# Designing a minibinder for an Agenet-like domain

How do you cover hydrophobic side chains on a protein surface without stranding the charged groups beside them? That is the problem at this site on an Agenet-like domain from Macleaya cordata, where aromatic and aliphatic residues are interspersed with acids and arginines.

Target sequence: MEFSRGERVEISIKQKDFYGSYYTGKFLSGVGLNKFLVEYETLRSNRCETSRITDIVDAPNVRPFPPEVKVTDFSLHDIVDAYENDAWWVGTISGIINSTNYYVYFENTGEIFAYPNSDLRVHQELVNGNWVVSHKKGLK

Starting 65-residue binder: MIVKFGDKEYRAKAAKIGNYVLINLRDKGDFSSGSLPPYRVPKSEFDDDDEESDFLKALKAALKQ

A model of the two together, with the target as the first chain:
């Protein structure tokens, strides 16, 4: 995957309890053959909220920022990303509270939390250079 | 993991990010979208037992379990 300096990207943190995370950031440069220097957009130092954190990450953990999919209404078993703690987290709609609030199940941790639809987005995967909307869990 | 501190329990997740340890916290009894702000500790401060807070001590103890 090839990026331009300053291009908006998402970084997946492939560490225990962080699988399924996408942190927004910027691509800064390549570092060797298979690593990228990135700057996180939403992660800030606790000592100064204007101070952004940089990192050297494995190239496969970086993807382009996904296209916007305007969906405000979700169904049971839809695969979504929930925004919390400065990142998007992959989960599945496990309950409908009302038209604007949903329960989301996180398979990696076994947790269930409630989110307003303004904190949810349709989950997408980049497959062979194409964005694919993930379908309901259990669809084939 | 569960971190016990004072009379409360917290759900905690930790990862290494740059020169920091990122710690995401939730009150264990909280099932709403509300969570505690992320807690970020410079890696050097995280590894320094002589300078750590009582909460950081509890977190490290929970991580060893």
């Amino acid at each position: 995957m090839e990026f331009s300096r300053g291009e908006r990207v998402e970084i997946s943190i492939k560490q225990k309890d962080f699988y399924g995370s996408y942190y927004t950031g910027k691509f800064l440069s390549g570092v060797g053959l298979n690593k990228f220097l990135v700057e996180y957009e939403t992660l800030r130092s606790n000592r100064c909220e204007t101070s952004r954190i940089t990192d050297i990450v494995d190239a496969p953990n970086v993807r382009p920022f996904p296209p916007e999919v305007k969906v405000t209404d979700f169904s049971l078993h839809d695969i979504v990303d929930a925004y919390e703690n400065d990142a998007w987290w992959v989960g599945t709609i496990s309950g409908i509270i009302n038209s604007t609030n949903y329960y989301v199940y996180f398979e990696n941790t076994g947790e269930i939390f409630a989110y307003p639809n303004s904190d949810l987005r349709v989950h997408q995967e980049l497959v062979n250079g194409n964005w694919v909307v993930s379908h309901k869990k259990g669809l084939k | 993991m569960i971190v016990k501190f004072g009379d409360k329990e917290y759900r905690a997740k930790a990862a290494k990010i740059g020169n920091y340890v990122l710690i995401n916290l939730r009150d264990k009894g909280d099932f709403s979208s509300g969570s505690l702000p992320p807690y970020r500790v410079p890696k050097s401060e995280f590894d320094d037992d002589d300078e750590e807070s009582d909460f950081l001590k509890a977190l490290k103890a929970a991580l060893k379990q």

Nothing here is measured in a lab: the structures are predicted, and each effect is judged from the modelled interface. Every mutant is compared with the parent sequence, meaning the best design so far. Residues belong to the binder unless marked as the target's.

## 1. K13->L, L25->N, L36->E

K13, on strand 2, rests against target D17 and F18 and forms a salt bridge with target E111. L25 on strand 3 and loop residue L36 only graze target N85. Predicted binding is weaker, and the model cannot place the binder reliably. Losing the lysine's contacts could be responsible, as could making two leucines polar.

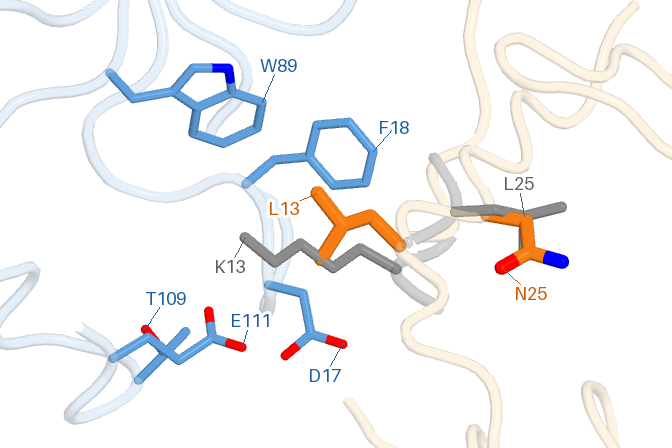
K13->L and L25->N, with old side chains gray, new ones orange, and target residues including D17, F18 and E111 blue. The close-ups each come from a single predicted structure, whose polar contacts are dashed; the description keeps to bonds found in a majority of the models.

## 2. L25->V, S33->H, P38->Q

L25 brushes target N85, and loop residue P38 leans on it. S33, also in a loop, pairs its backbone with target A114 and touches target Y115. The set is predicted to be harmless, but brings no gain and is not kept. H33 retains the backbone bond and reaches target P116, while Q38 still meets target N85, suggesting that these loop positions tolerate some variety.

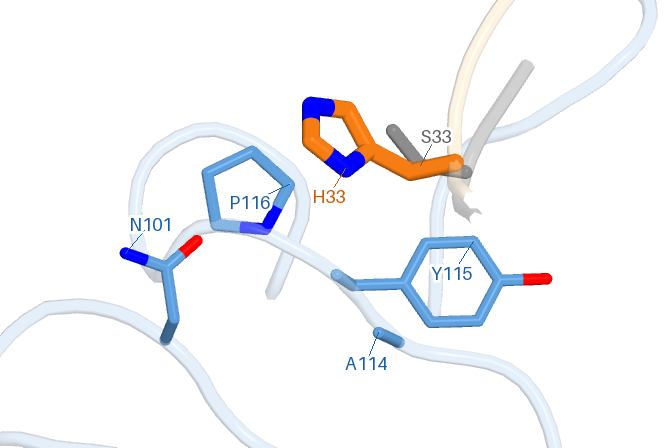
S33->H beside target A114, Y115 and P116.

## 3. K13->R, I17->K

K13 pairs with target E111, while I17, further along strand 2, nestles among target I13, Y40 and L43. This mutant is predicted to bind more weakly, with no dependable binding geometry. Burying a charge in a hydrophobic patch is the likeliest problem, although the arginine may contribute.

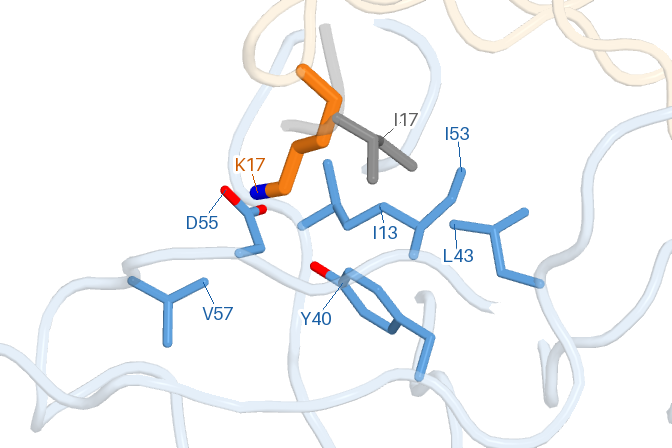
I17->K with target I13, Y40 and L43.

## 4. K13->I, A14->V, A15->W

All three lie on strand 2. K13 contacts target D17, F18 and E111, A14 skims target K16 and F18, and A15 fits against target Q15 and F18. Predicted binding weakens, and no convincing complex emerges. Tryptophan may be too large for the alanine's space, but the lysine is lost too.

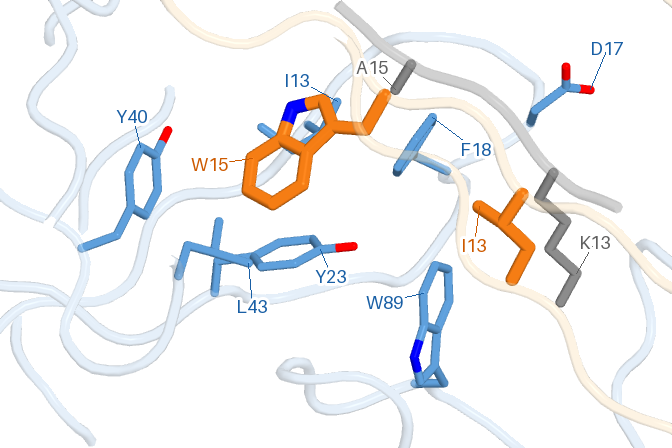
A15->W and K13->I near target D17, F18 and Y23.

## 5. K16->N, L22->P, S32->Q

K16 on strand 2 makes a backbone hydrogen bond to target Q15. L22 on strand 3 covers target F18, Y23 and L43, and loop residue S32 lightly touches target F113 and A114. The result is weaker predicted binding and an uncertain placement. Proline is a reasonable suspect, since it lacks the amide hydrogen used in strand pairing.

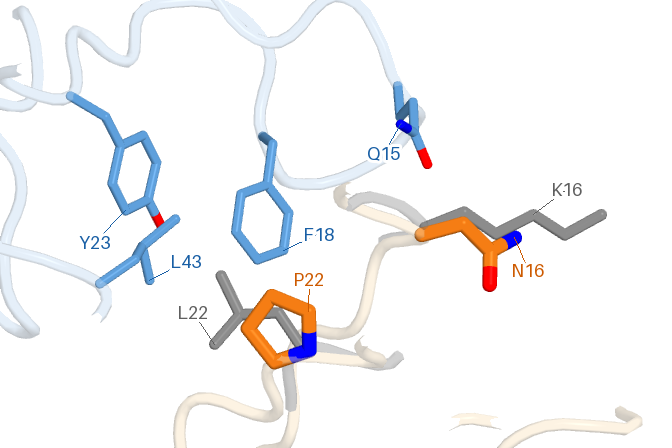
L22->P and K16->N with target Q15, F18, Y23 and L43.

## 6. A14->G, Y20->F, R40->H

A14 makes little contact. Y20 on strand 3 lies against target S45 and I53, hydrogen bonding to the serine. R40 on strand 4 runs along target L43, R44 and N46 and pairs with target D86. Predicted binding is about the same, so the parent sequence stays. F20 keeps the packing without the hydrogen bond. H40 loses the salt bridge but bonds to the backbone of target R44 and touches target I53. Neither lost interaction appears essential.

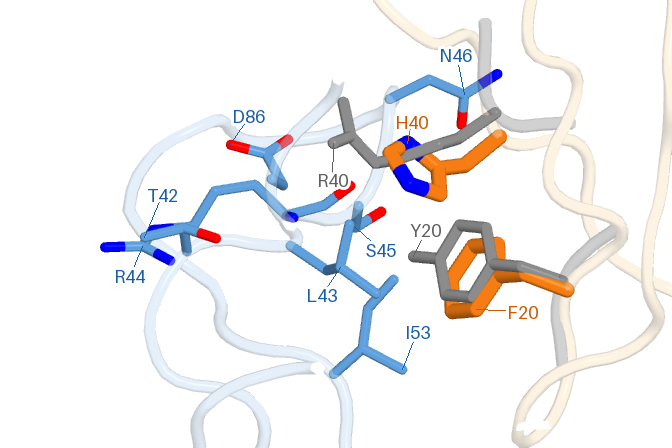
R40->H and Y20->F around target R44, S45, I53 and D86.

## 7. L22->V, R40->L

L22 and R40 both touch target L43, with the leucine also reaching target F18 and Y23, and the arginine target D86. The pair is predicted to be helpful, and this mutant becomes the parent sequence. V22 and L40 both rest on target L43, while I17 gains target Y23 and L36 gains a backbone bond to target N85. A less polar environment may suit the target's leucine, though neither mutation is tested alone.

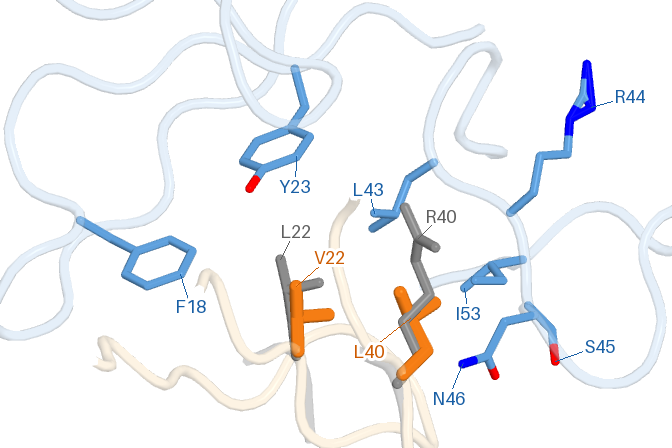
R40->L and L22->V with target F18, Y23 and L43.

## 8. V22->I, N24->E, Y39->R

V22 touches target L43, N24 on strand 3 meets target N85, and Y39 on strand 4 just reaches target N46. Predicted binding hardly changes, and the mutations are dropped. I22 adds target I13, F18 and Y23, E24 hydrogen bonds to target N85, and R39 pairs with target E49. However, the binder shifts and I17 loses target Y23 and Y40, so gains and losses may cancel.

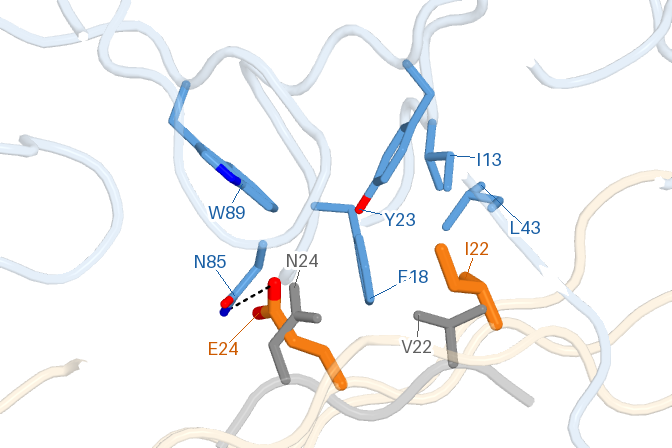
V22->I and N24->E near target F18, Y23, L43 and N85.

## 9. A14->S, K16->Y, S33->K

A14 sits at the fringe of the interface, while K16 and S33 make backbone bonds to target Q15 and A114, respectively. Predicted binding is stronger, and all three mutations join the parent sequence. Both backbone bonds survive, and S14 adds one to target D17. K33 lies along target E84 and Y115 and forms a salt bridge with target D119. Either the added backbone bonding or the positive charge among acids could explain the gain.

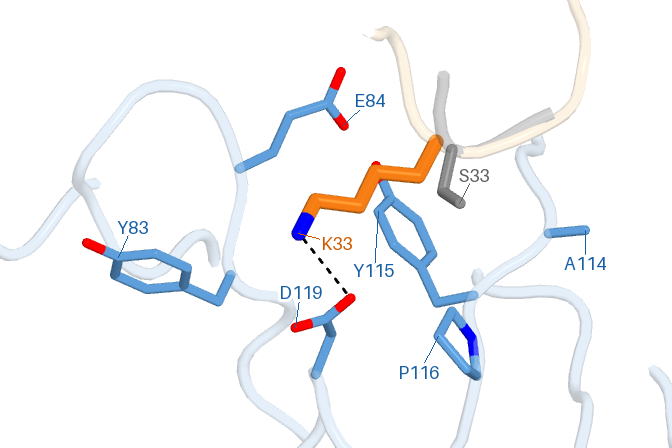
S33->K with target E84, A114, Y115 and D119.

## 10. F31->P, S32->M, Y39->F

Loop residue F31 touches target F113 and pairs its backbone with target A114. S32 grazes that same alanine, and Y39 has no consistent partner. With predicted binding essentially level, the parent sequence stands. M32 settles against target N101 and A114, but P31 gives up target F113 and K33 loses its backbone bond, which looks like an even trade.

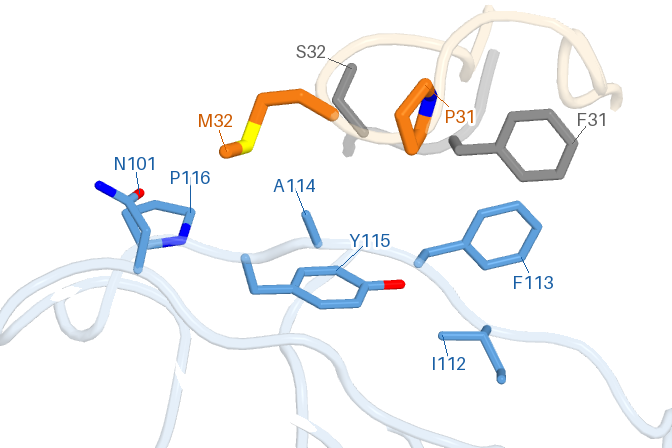
F31->P and S32->M beside target N101, F113 and A114.

## 11. K13->Q, S32->M

K13 contacts target D17 and pairs with target E111, while S32 scarcely meets target A114. Together the mutations are predicted to be harmful. Q13 bonds to the backbone of target D17 but cannot form a salt bridge, and M32 touches target A114. Since M32 is tolerated in mutant 10, the likelier cause is removing a positive charge near two acids.

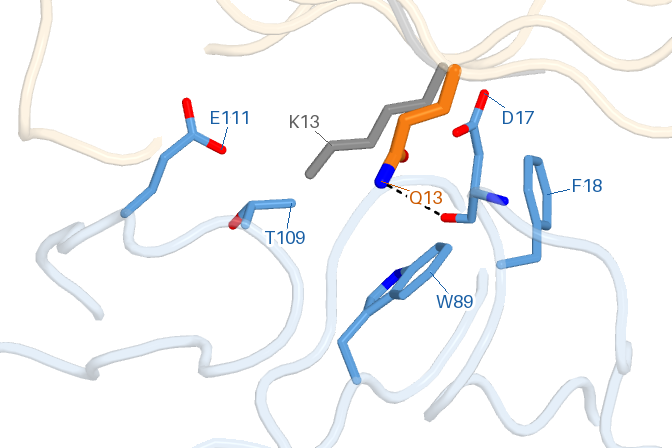
K13->Q with target D17, F18 and E111.

## 12. S14->I, P38->L, E45->D

S14 has its backbone bond to target D17, P38 sits against target N85 and D86, and loop residue E45 pairs with target R47. Predicted binding is much weaker. I14 keeps the backbone bond, but L38 makes only glancing contacts, D45 loses the salt bridge, and I17 parts from target F18 and Y23. Aspartate may be too short, and leucine may fit this loop poorly.

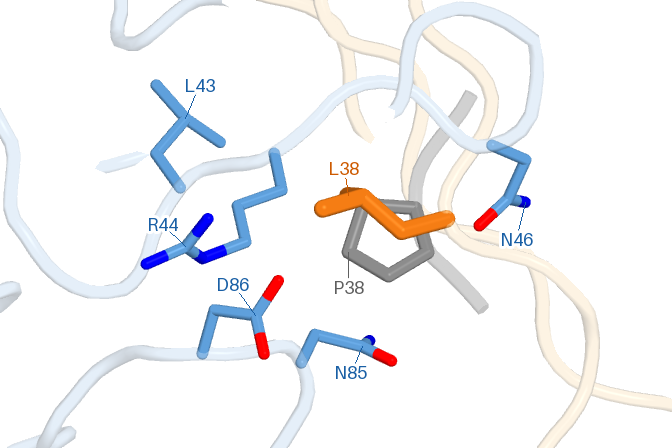
P38->L near target L43, N85 and D86.

## 13. R11->K, S14->D, Y20->F

R11 on strand 2 forms a salt bridge with target E111, S14 bonds to target D17, and Y20 leans on target I53. This mutant is predicted to bind far more weakly, and the model finds no trustworthy arrangement. F20 is tolerated in mutant 6, so suspicion falls on placing an acid beside target D17 or shortening the arginine.

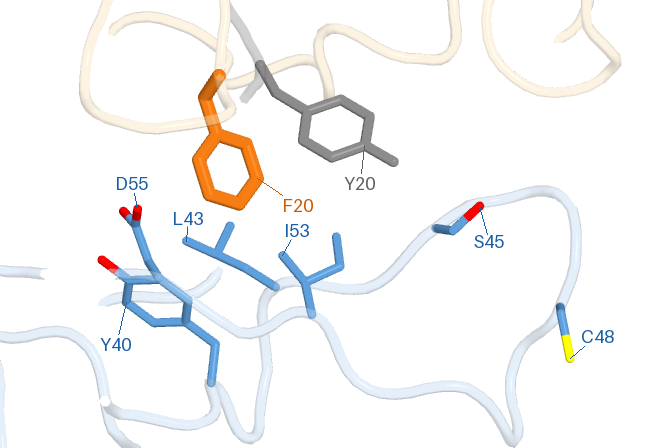
Y20->F with target S45, I53 and D55.

## 14. R26->Y, L40->M

R26 on strand 3 pairs with target E84, lies against target F113 and hydrogen bonds to target Y115. L40 contacts target L43, R44 and S45. Here the prediction is for weaker binding. M40 keeps those contacts and adds target I53. Y26 still touches target E84 and F113 but has no salt bridge, and K33 loses its backbone bond. The missing charge is a plausible cause.

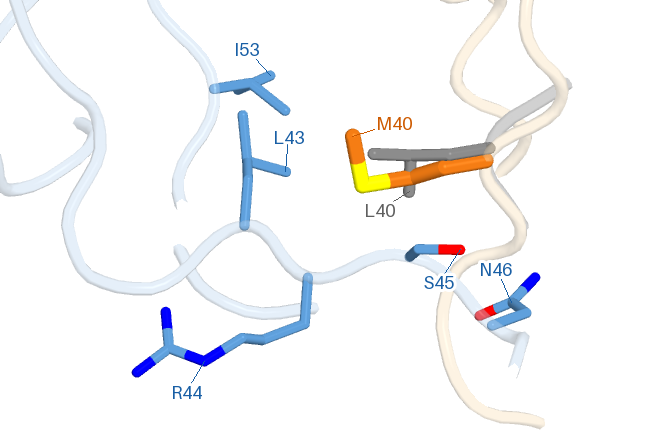
L40->M beside target L43, R44, S45 and I53.

## 15. K28->L, S32->M, K57->A

Neither loop residue K28 nor helix residue K57 has a lasting target contact, and S32 only brushes target A114. The mutant is predicted to bind much more tightly and becomes the parent sequence. L28 now sits against target F113 and M32 against target A114, while A57 has no steady partner. K13 gains target F18 but loses its salt bridge. Covering the target's aromatic ring with leucine is an attractive explanation, especially as earlier M32 mutants bring no gain, but the three effects are not separated.

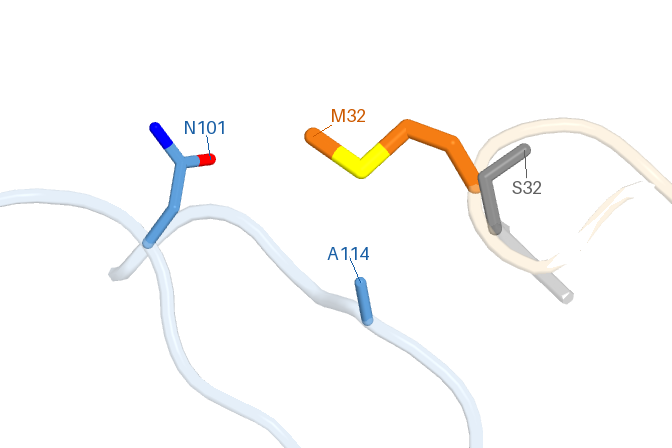
S32->M with target N101 and A114.

## 16. A12->V, A15->S, L28->A

A12 on strand 2 skims target D17, A15 fits against target Q15 and F18, and L28 covers target F113. Predicted binding becomes far weaker. V12 remains marginal, S15 keeps only target F18, and A28 no longer reaches its partner. This fits a role for the leucine, although a hydroxyl at position 15 could also be costly.

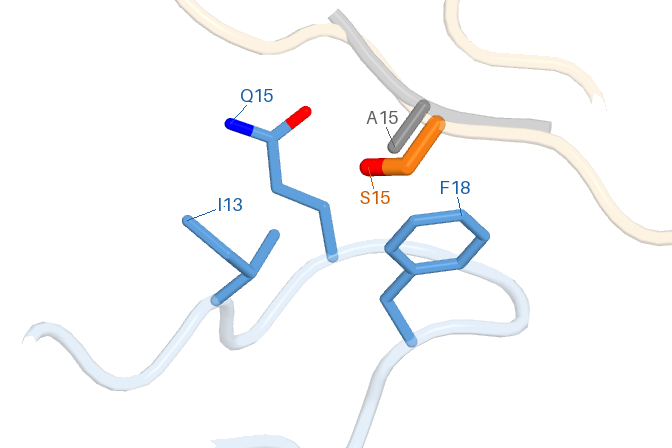
A15->S near target I13, Q15 and F18.

## 17. K13->Q, F31->P

K13 lies against target D17 and F18, and F31 pairs its backbone with target A114. These mutations are predicted to be harmful. Q13 bonds to the backbone of target D17 but leaves target F18, P31 loses its backbone bond, and S14 loses its own. The parent sequence already lacks the K13 salt bridge, so lysine may matter through packing or general charge attraction.

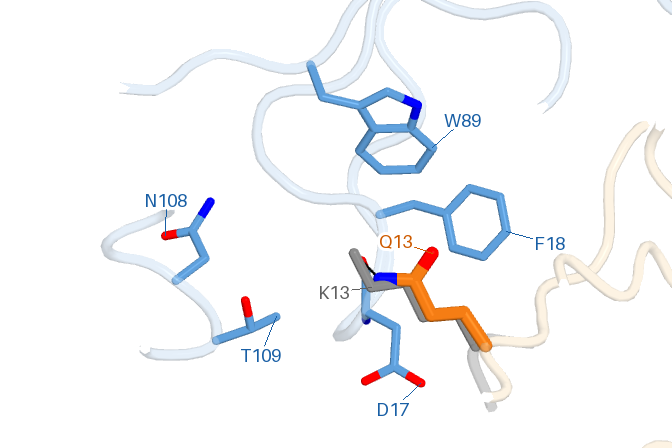
K13->Q with target D17, F18 and T109.

## What this target wants from a binder

Mutant 15 is the best design, with far stronger predicted binding than the start. It carries A14->S, K16->Y, L22->V, K28->L, S32->M, S33->K, R40->L and K57->A.

Final sequence: MIVKFGDKEYRAKSAYIGNYVVINLRDLGDFMKGSLPPYLVPKSEFDDDDEESDFLAALKAALKQ

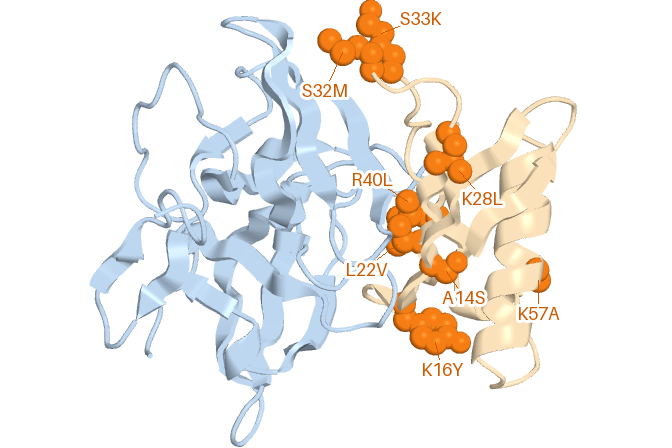
The final complex, with the target pale blue, the binder pale orange, and side chains that differ from the start as orange spheres.

The predictions favor hydrophobic cover in two regions. In one, I17 sits among target I13, F18, Y23, Y40 and L43, supported by a small A15, an aromatic residue at 20 and leucine at 40. In the other, L28 and M32 cover target F113 and A114. Backbone hydrogen bonds from binder positions 14, 16, 18, 31 and 40 appear to hold these regions in register.

Around them, the predictions favor long, complementary charged side chains: R11 for target E111, R26 for target E84 and E45 for target R47, plus K13 beside target D17 and F18.

Because the mutations come in groups, the things to avoid are inferences. Weaker predicted binding accompanies every replacement of K13, as well as a bulky or polar residue at 15, a charge at 17, proline at 22, aspartate or isoleucine at 14, alanine at 28, and shorter or neutral residues at 11, 26 or 45.